Designing a minibinder against a gammaproteobacterial LEA type 2 family protein

The surface covered by the binder is a largely hydrophobic stretch of a LEA type 2 family protein from Gammaproteobacteria. Several strands, a short loop and neighbouring helices contribute to it, with polar side chains and backbone groups along one edge. The binder is a helical miniprotein of 87 residues.

Target sequence: MAHFIHRLIQLTALCALLSACAGITYHAEPPQISLNNLRLVDAQLFEQHYELTLRVQNTNDTPLYIKGLSYQLTINGTEFAHGVSQHAIDIAPYAEQFVTVSLISNTLGVIQQIQQVSQSNQQAVHFSLSGNISMGAINLATPLYSVPFRKEGAINLADLMPVKGTN

Starting binder sequence: LSEEQLEQIEEASLEFIAFSRRKIRQAAEAIERYLRQRRRMRERGESTRERERRLRERLRERLRLIVAQIKANYLALLILIYIIINN

A model of the two together, with the target as the first chain:
């Protein structure tokens, strides 16, 4: 009886070890994401539609398979726009791709955000692009996993305004 | 700043100006519609204080949305200028 239970425990542990090895996940470094372009493509009464072009760099010696992106663009800590993309992207080792995705802003949300900026009396606009990258394996059978990303910047409004009064 | 960066900023600024002019025209059209609707309501004897207030509030909301769209595109332009300068 005790020898049977001990054997069962050993077999269970062996199966767990084999399952861990068979479940090797991708440990690739996250892709590097930077903003390449942002433009307004359509303005509807309650929604603005933008195209965001991202530069996505693979810093690994193996291919990266991106299955989707979710992202939001915040300005001064408040959401300005968001979107999702399910366009699959394959990036060769040490290569980059430019990916164009959609963003949507809500007009009423923009009104509230502008009031926030005016009330704060800030001279700089801080923005961040953040989200998650849905990653795949070399083959389609491997489970997807998610990697967060974040990029920030600031624009000083004082640097942009001093010339307007000369003409 | 390089010559190419300055050209990209100028092009983006001109597109913003063109968009803003289109939105200003939309605001002018909204005001004209309001004045027409108010005139018709008064000519038909349907004008009350509440009905004129509702009509005026609809115009105000429409104009707020148009201005918000200009401001949203301005914020997007600022981010684009940052991108151009830092690329």
């Amino acid at each position: 009886m005790a020898h049977f239970i001990h054997r069962l425990i050993q077999l269970t542990a062996l199966c767990a070890l084999l399952s861990a090895c068979a479940g090797i996940t991708y440990h690739a470094e996250p892709p590097q994401i930077s903003l390449n372009n942002l433009r307004l493509v359509d303005a509807q009464l309650f929604e603005q539609h933008y195209e965001l072009t991202l530069r996505v760099q693979n810093t690994n010696d193996t291919p990266l398979y991106i299955k989707g992106l979710s992202y939001q663009l915040t300005i001064n800590g408040t959401e300005f726009a968001h979107g999702v993309s399910q366009h699959a992207i394959d990036i060769a080792p040490y290569a980059e791709q430019f990916v164009t995705v959609s963003l949507i802003s809500n007009t009423l949300g923009v009104i509230q955000q502008i009031q926030q900026v005016s009330q704060s009396n800030q001279q700089a606009v801080h923005f961040s692009l953040s989200g998650n990258i849905s990653m795949g394996a070399i083959n389609l059978a491997t489970p997807l996993y998610s990697v967060p990303f974040r990029k920030e910047g600031a624009i000083n409004l004082a640097d942009l305004m001093p010339v307007k009064g000369t003409n | 700043l390089s010559e190419e960066q300055l050209e990209q900023i100028e092009e983006a600024s001109l597109e913003f100006i063109a968009f803003s002019r289109r939105k200003i025209r939309q605001a002018a059209e909204a005001i004209e519609r309001y004045l027409r609707q108010r005139r018709r309501m008064r000519e038909r004897g349907e004008s009350t204080r509440e009905r004129e207030r509702r009509l005026r509030e609809r115009l105000r909301e429409r104009l707020r949305l148009i201005v918000a769209q200009i401001k949203a595109n301005y914020l997007a332009l600022l981010i684009l200028i940052y991108i151009i300068i830092n690329n």

All structures here are computer models, and the effects on binding are predicted from them rather than measured.

The binder's second helix makes nearly all the contacts, running from the target's L45 loop and the helix bearing T107 and I111, across target Y50 and F80, to the strands carrying N37 and F127. From the binder's first helix, F19 rests on target L40 and A43. Each design is made from, and compared with, the parent sequence, meaning the best one so far.

The first design, L80V, has lower predicted affinity than the starting sequence. Binder L80 lies against target N37, whereas valine touches target L38 instead. The shorter side chain may simply exchange one contact for a less useful one, and it offers no polar group to this strand edge.

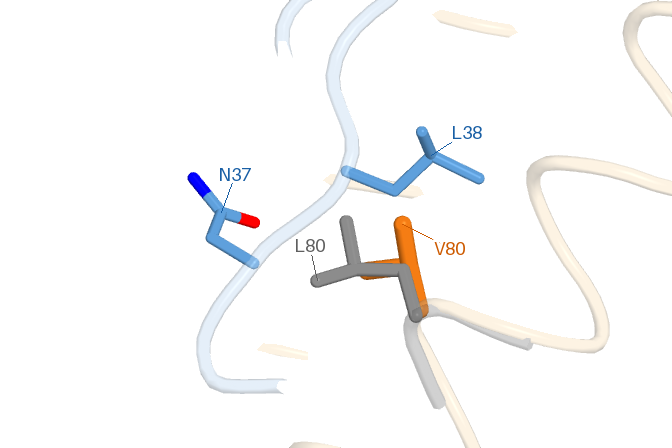
L80V beside target N37 and L38, with the old side chain in gray, the new one in orange and target residues in blue. The close-ups each come from a single predicted structure, whose polar contacts are dashed; a bond that most other predictions lack is treated as absent in the text.

L78F also gives a poorer predicted binder. The binder's leucine contacts target L157, and phenylalanine keeps that contact while reaching target I155. An added hydrophobic contact would ordinarily look helpful, so the contacts do not explain the result; the rigid ring may fit less comfortably than leucine.

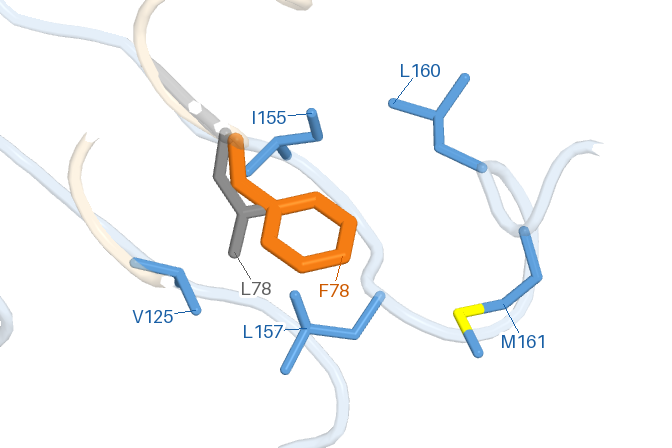
L78F with target V125, I155, L157, L160 and M161.

With L65W, I79L and L80Y together, predicted affinity is far lower, and the binder cannot be placed reliably on the target. In the parent sequence, L65 meets target L45, F46, T107 and L108, while I79 sits among target L38, L73, I75 and F127. Adding large rings at 65 and 80 while changing the branching at 79 could disturb both ends of the interface, but the substitutions cannot be judged separately.

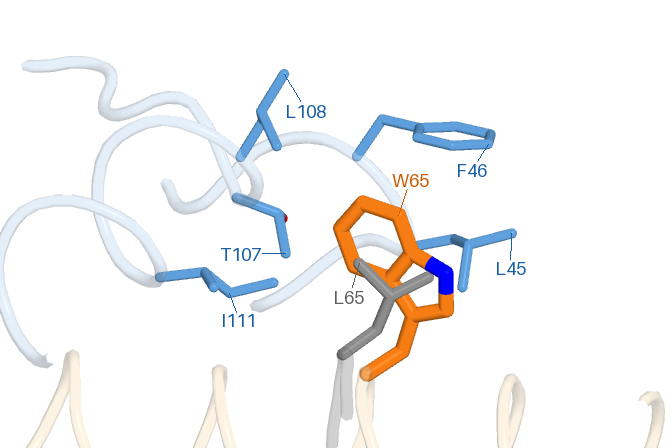
L65W with target L45, F46, T107, L108 and I111.

L80Q raises predicted affinity. Like leucine, the binder's glutamine lies against target N37, but it also hydrogen bonds to that residue and to the backbone of target L38. An amide appears to suit this polar edge better than either leucine or valine. This design becomes the parent sequence.

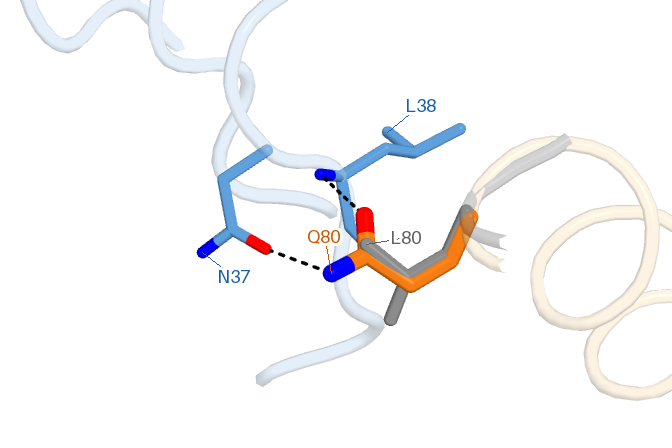
L80Q beside target N37 and L38.

Combining Q69R, I79F and Q80R makes a much poorer predicted binder, with no dependable model of the complex. In the parent sequence, Q69 hydrogen bonds to the backbone of the target loop at Q44, Q80 bonds to the strand edge, and I79 occupies a hydrophobic site. Long, charged arginines may not reproduce the amides' geometry, and phenylalanine may crowd that site. Any or all could be responsible.

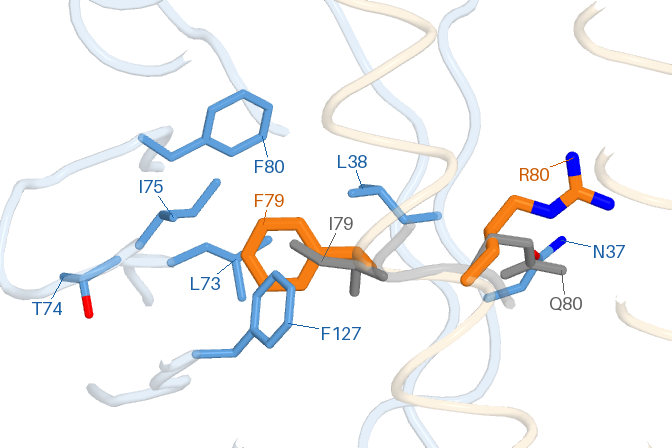
I79F and Q80R with target N37, L38, L73, I75, F80 and F127.

L65M leaves predicted affinity about the same. Methionine at this binder position touches target L45, F46 and T107, just as leucine does in the parent sequence. Both side chains are nonpolar and similar in volume, which probably makes them interchangeable here. The parent sequence keeps its leucine.

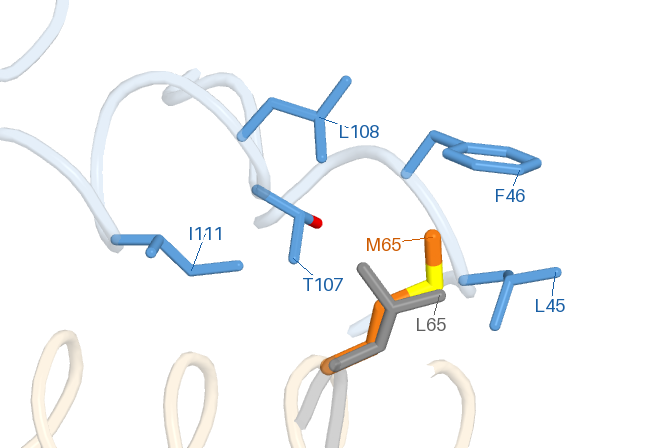
L65M with target L45, F46, T107, L108 and I111.

For L65Q, predicted affinity is much lower. Glutamine still reaches target L45 and T107 but loses F46. Nearby, binder R62 separates from target L45, and binder Q69 loses both its hydrogen bond to the L45 backbone and its contact with target Q48. Since glutamine resembles methionine in length, the likely problem is a polar amide in a hydrophobic patch.

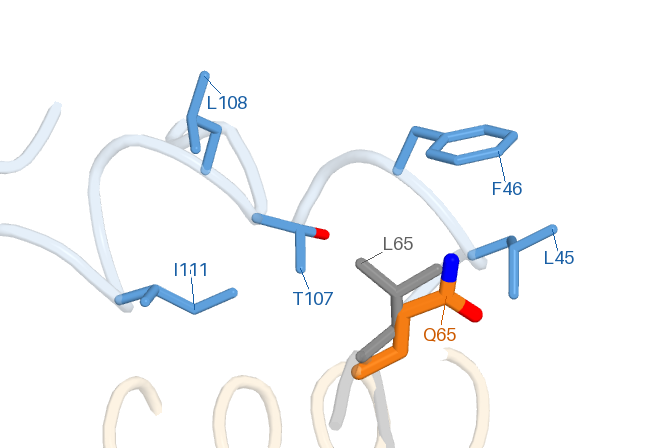
L65Q with target L45, F46, T107, L108 and I111.

The A72L design is a far poorer predicted binder. The binder's alanine faces target F80 and V110, and leucine keeps these while adding target Q48. However, binder Q69 loses Q48 and its bond to the target L45 backbone, and binder Q80 no longer packs against target N37. The helix seems to lie close to the target here, so extra bulk may displace its neighbours.

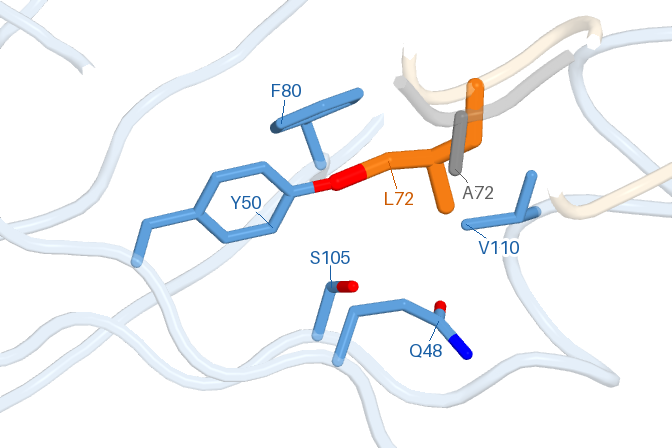
A72L with target Q48, Y50, F80, S105 and V110.

F19L, R62H and A76P together lower predicted affinity sharply and leave the binder's position uncertain. The original residues contact target L40 and A43, L45, and Y50, respectively. Proline lacks the backbone NH needed for helical hydrogen bonding and could distort the main binding helix. That makes it the natural suspect, though it is not tested alone.

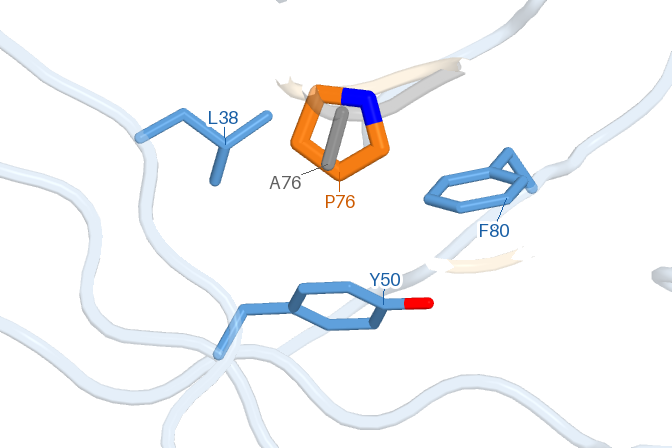
A76P with target L38, Y50 and F80.

A design carrying F19Y, E61S and R62Y is also a much poorer predicted binder. Binder Y19 retains target L40 and A43, Y62 retains target L45, and S61 gives up a marginal contact with target L108. Although binder I81 gains target L160, binder Q69 loses target Q48, N73 loses target L40, and Q80 loses its hydrogen bond to target N37. These scattered changes suggest a shifted helix without identifying which substitution moves it.

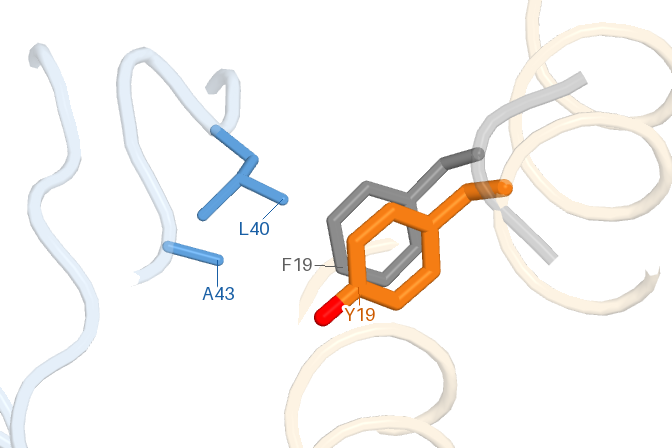
F19Y beside target L40 and A43.

Predicted affinity is far lower with R64W. The binder's arginine lies against target I111, presumably through its aliphatic stem, whereas tryptophan only grazes it. Binder I81 picks up target I155, but binder Q69 again loses target Q48. A broad, rigid ring seems a poor replacement for a flexible chain that can pack while leaving its charge in water.

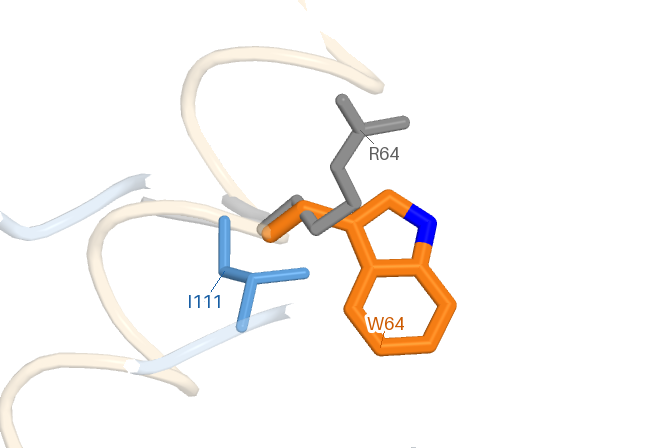
R64W beside target I111.

E61V yields a poorer predicted binder. The binder's glutamate has only a slight contact with target L108, valine has no consistent one, and the contact between binder Q69 and target Q48 disappears. So little direct contact hardly explains the decline. Valine's weaker preference for helices, or the loss of a surface charge, might contribute.

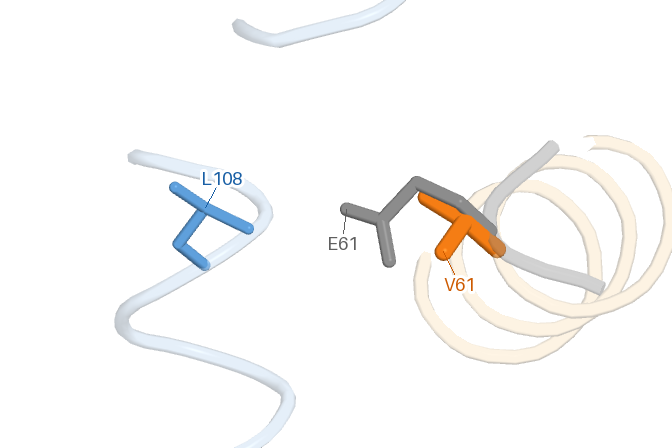
E61V near target L108.

The combination of Q37E, L65M and A76V has higher predicted affinity and becomes the parent sequence. Binder position 37 has no consistent target contact before or after, and M65 keeps the leucine's partners. Where A76 touches only target Y50, V76 also reaches target L38, R39 and F80.

Elsewhere, binder L78 gains target I155, binder I79 loses target I75, and binder Q80 trades its packing and hydrogen bond with target N37 for packing on L38. Better filling at 76 is a plausible explanation, especially as L65M alone makes little difference, but Q37E or the combination may also matter.

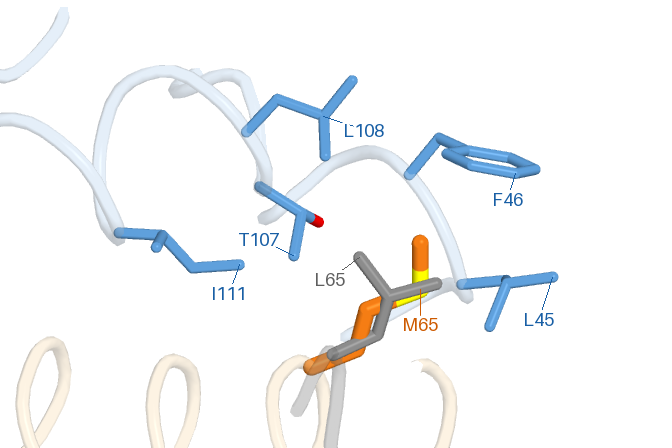
L65M, one of this design's substitutions, with target L45, F46, T107, L108 and I111.

Making M65L, N73H and V76A lowers predicted affinity. Binder positions 65 and 73 keep their partners, with histidine touching target L40 as asparagine does, but A76 falls back to target Y50 alone. Binder A72 gains target Q48 and I79 regains target I75, while L78 loses target I155. The result is consistent with valine being useful at 76, although the histidine could also carry a cost.

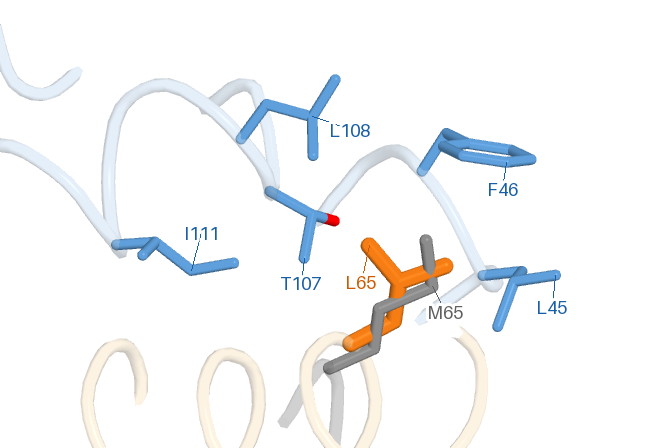
M65L with target L45, F46, T107, L108 and I111.

F19Q, L35R and V76L produce a far poorer predicted binder. Binder Q19 keeps target L40 but loses A43, and binder position 35 makes no consistent contact in either form. L76 reaches target L40 at the expense of F80. Binder Q69, N73 and L75 also lose target Q48, L40 and F80, respectively. Leucine may be too long for the space, but the polar replacements in the first helix could equally weaken packing.

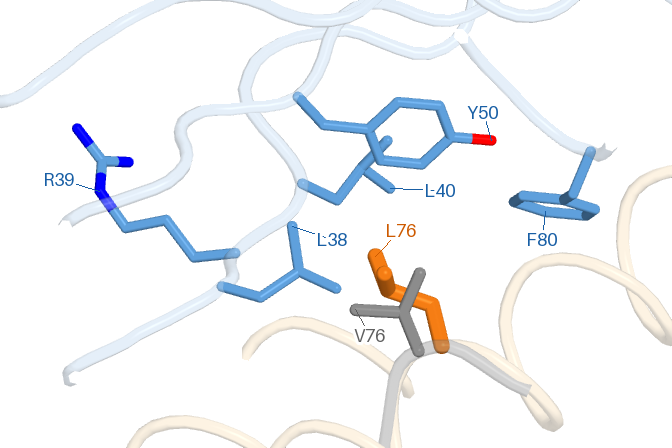
V76L with target L38, R39, L40, Y50 and F80.

With Q69N, predicted affinity is essentially unchanged. The shorter amide preserves the binder's hydrogen bond to the target Q44 backbone and its contact with target Q48, adding a hydrogen bond to Q48 and a contact with target A43. Binder V76, however, loses target F80. The gains and loss may offset each other, and the parent sequence retains Q69.

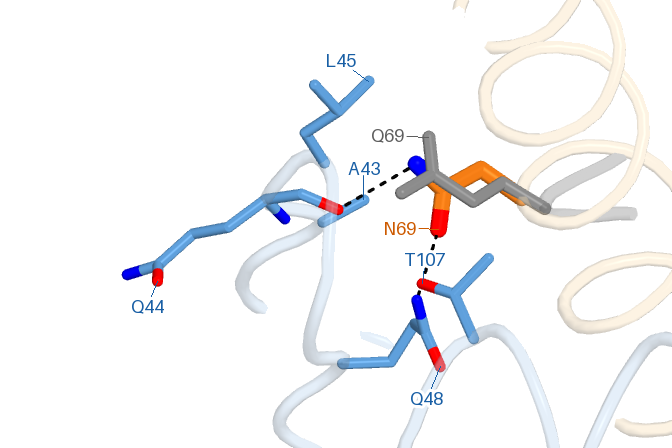
Q69N with target A43, Q44, L45, Q48 and T107.

V76Y lowers predicted affinity greatly. The binder's tyrosine keeps target L38, R39 and Y50, reaches L40 and hydrogen bonds to its backbone, but loses target F80. Binder M65, L75 and I79 gain target L108, Q113 and I75, respectively, while binder Q69, A72 and N73 lose target Q48, F80 and L40. The ring probably forces the middle of the helix out of position, at a cost the new contacts cannot repay.

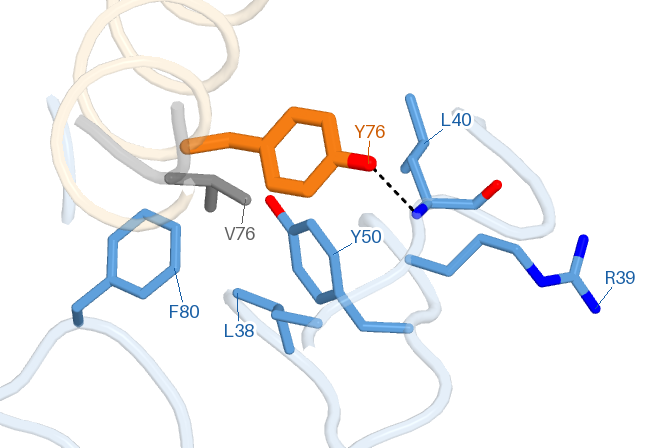
V76Y with target L38, R39, L40, Y50 and F80.

The best design overall carries Q37E, L65M, A76V and L80Q. It is a far better predicted binder than the starting sequence, and its interface is modelled with confidence.

Final binder sequence: LSEEQLEQIEEASLEFIAFSRRKIRQAAEAIERYLRERRRMRERGESTRERERRLRERLRERLRMIVAQIKANYLVLLIQIYIIINN

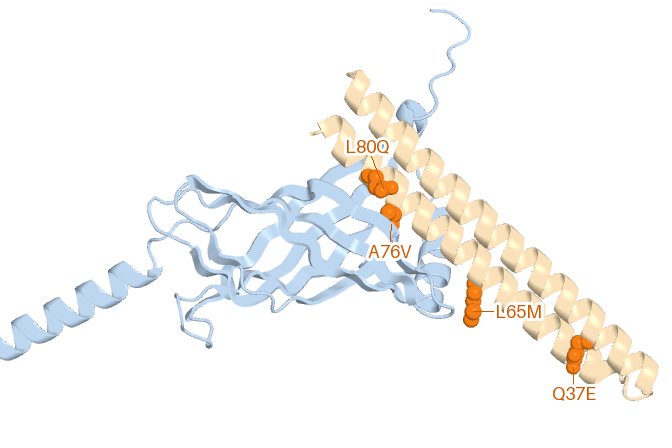
The final complex, with the target in pale blue, the binder in pale orange and side chains that differ from the start as orange spheres.

The predictions favor a closely seated helix with nonpolar side chains of carefully matched size. Binder position 65 suits leucine or methionine against target L45, F46 and T107. Alanine is preferred to leucine at 72, facing target F80, and leucine to phenylalanine at 78, near target L157. Valine appears to fit best at 76, among target L38, R39, Y50 and F80, though that evidence comes partly from combined substitutions. Binder F19, L75, I79, Y82 and I83 supply much of the remaining packing, but none is varied alone.

At the polar edge, the predictions favor amides: glutamine at binder position 80, bonding to the target L38 backbone, and glutamine or asparagine at 69, bonding to the target Q44 backbone. The contact between binder 69 and target Q48 vanishes in many poorer predicted binders and may signal how well the helix sits. On the periphery, binder E61 and R64 fare better than the hydrophobic replacements tried. The models argue against a polar residue at 65, bulky side chains at 72 or 76, probably proline within the binding helix, and any added contact that costs the neighbouring residues their fit.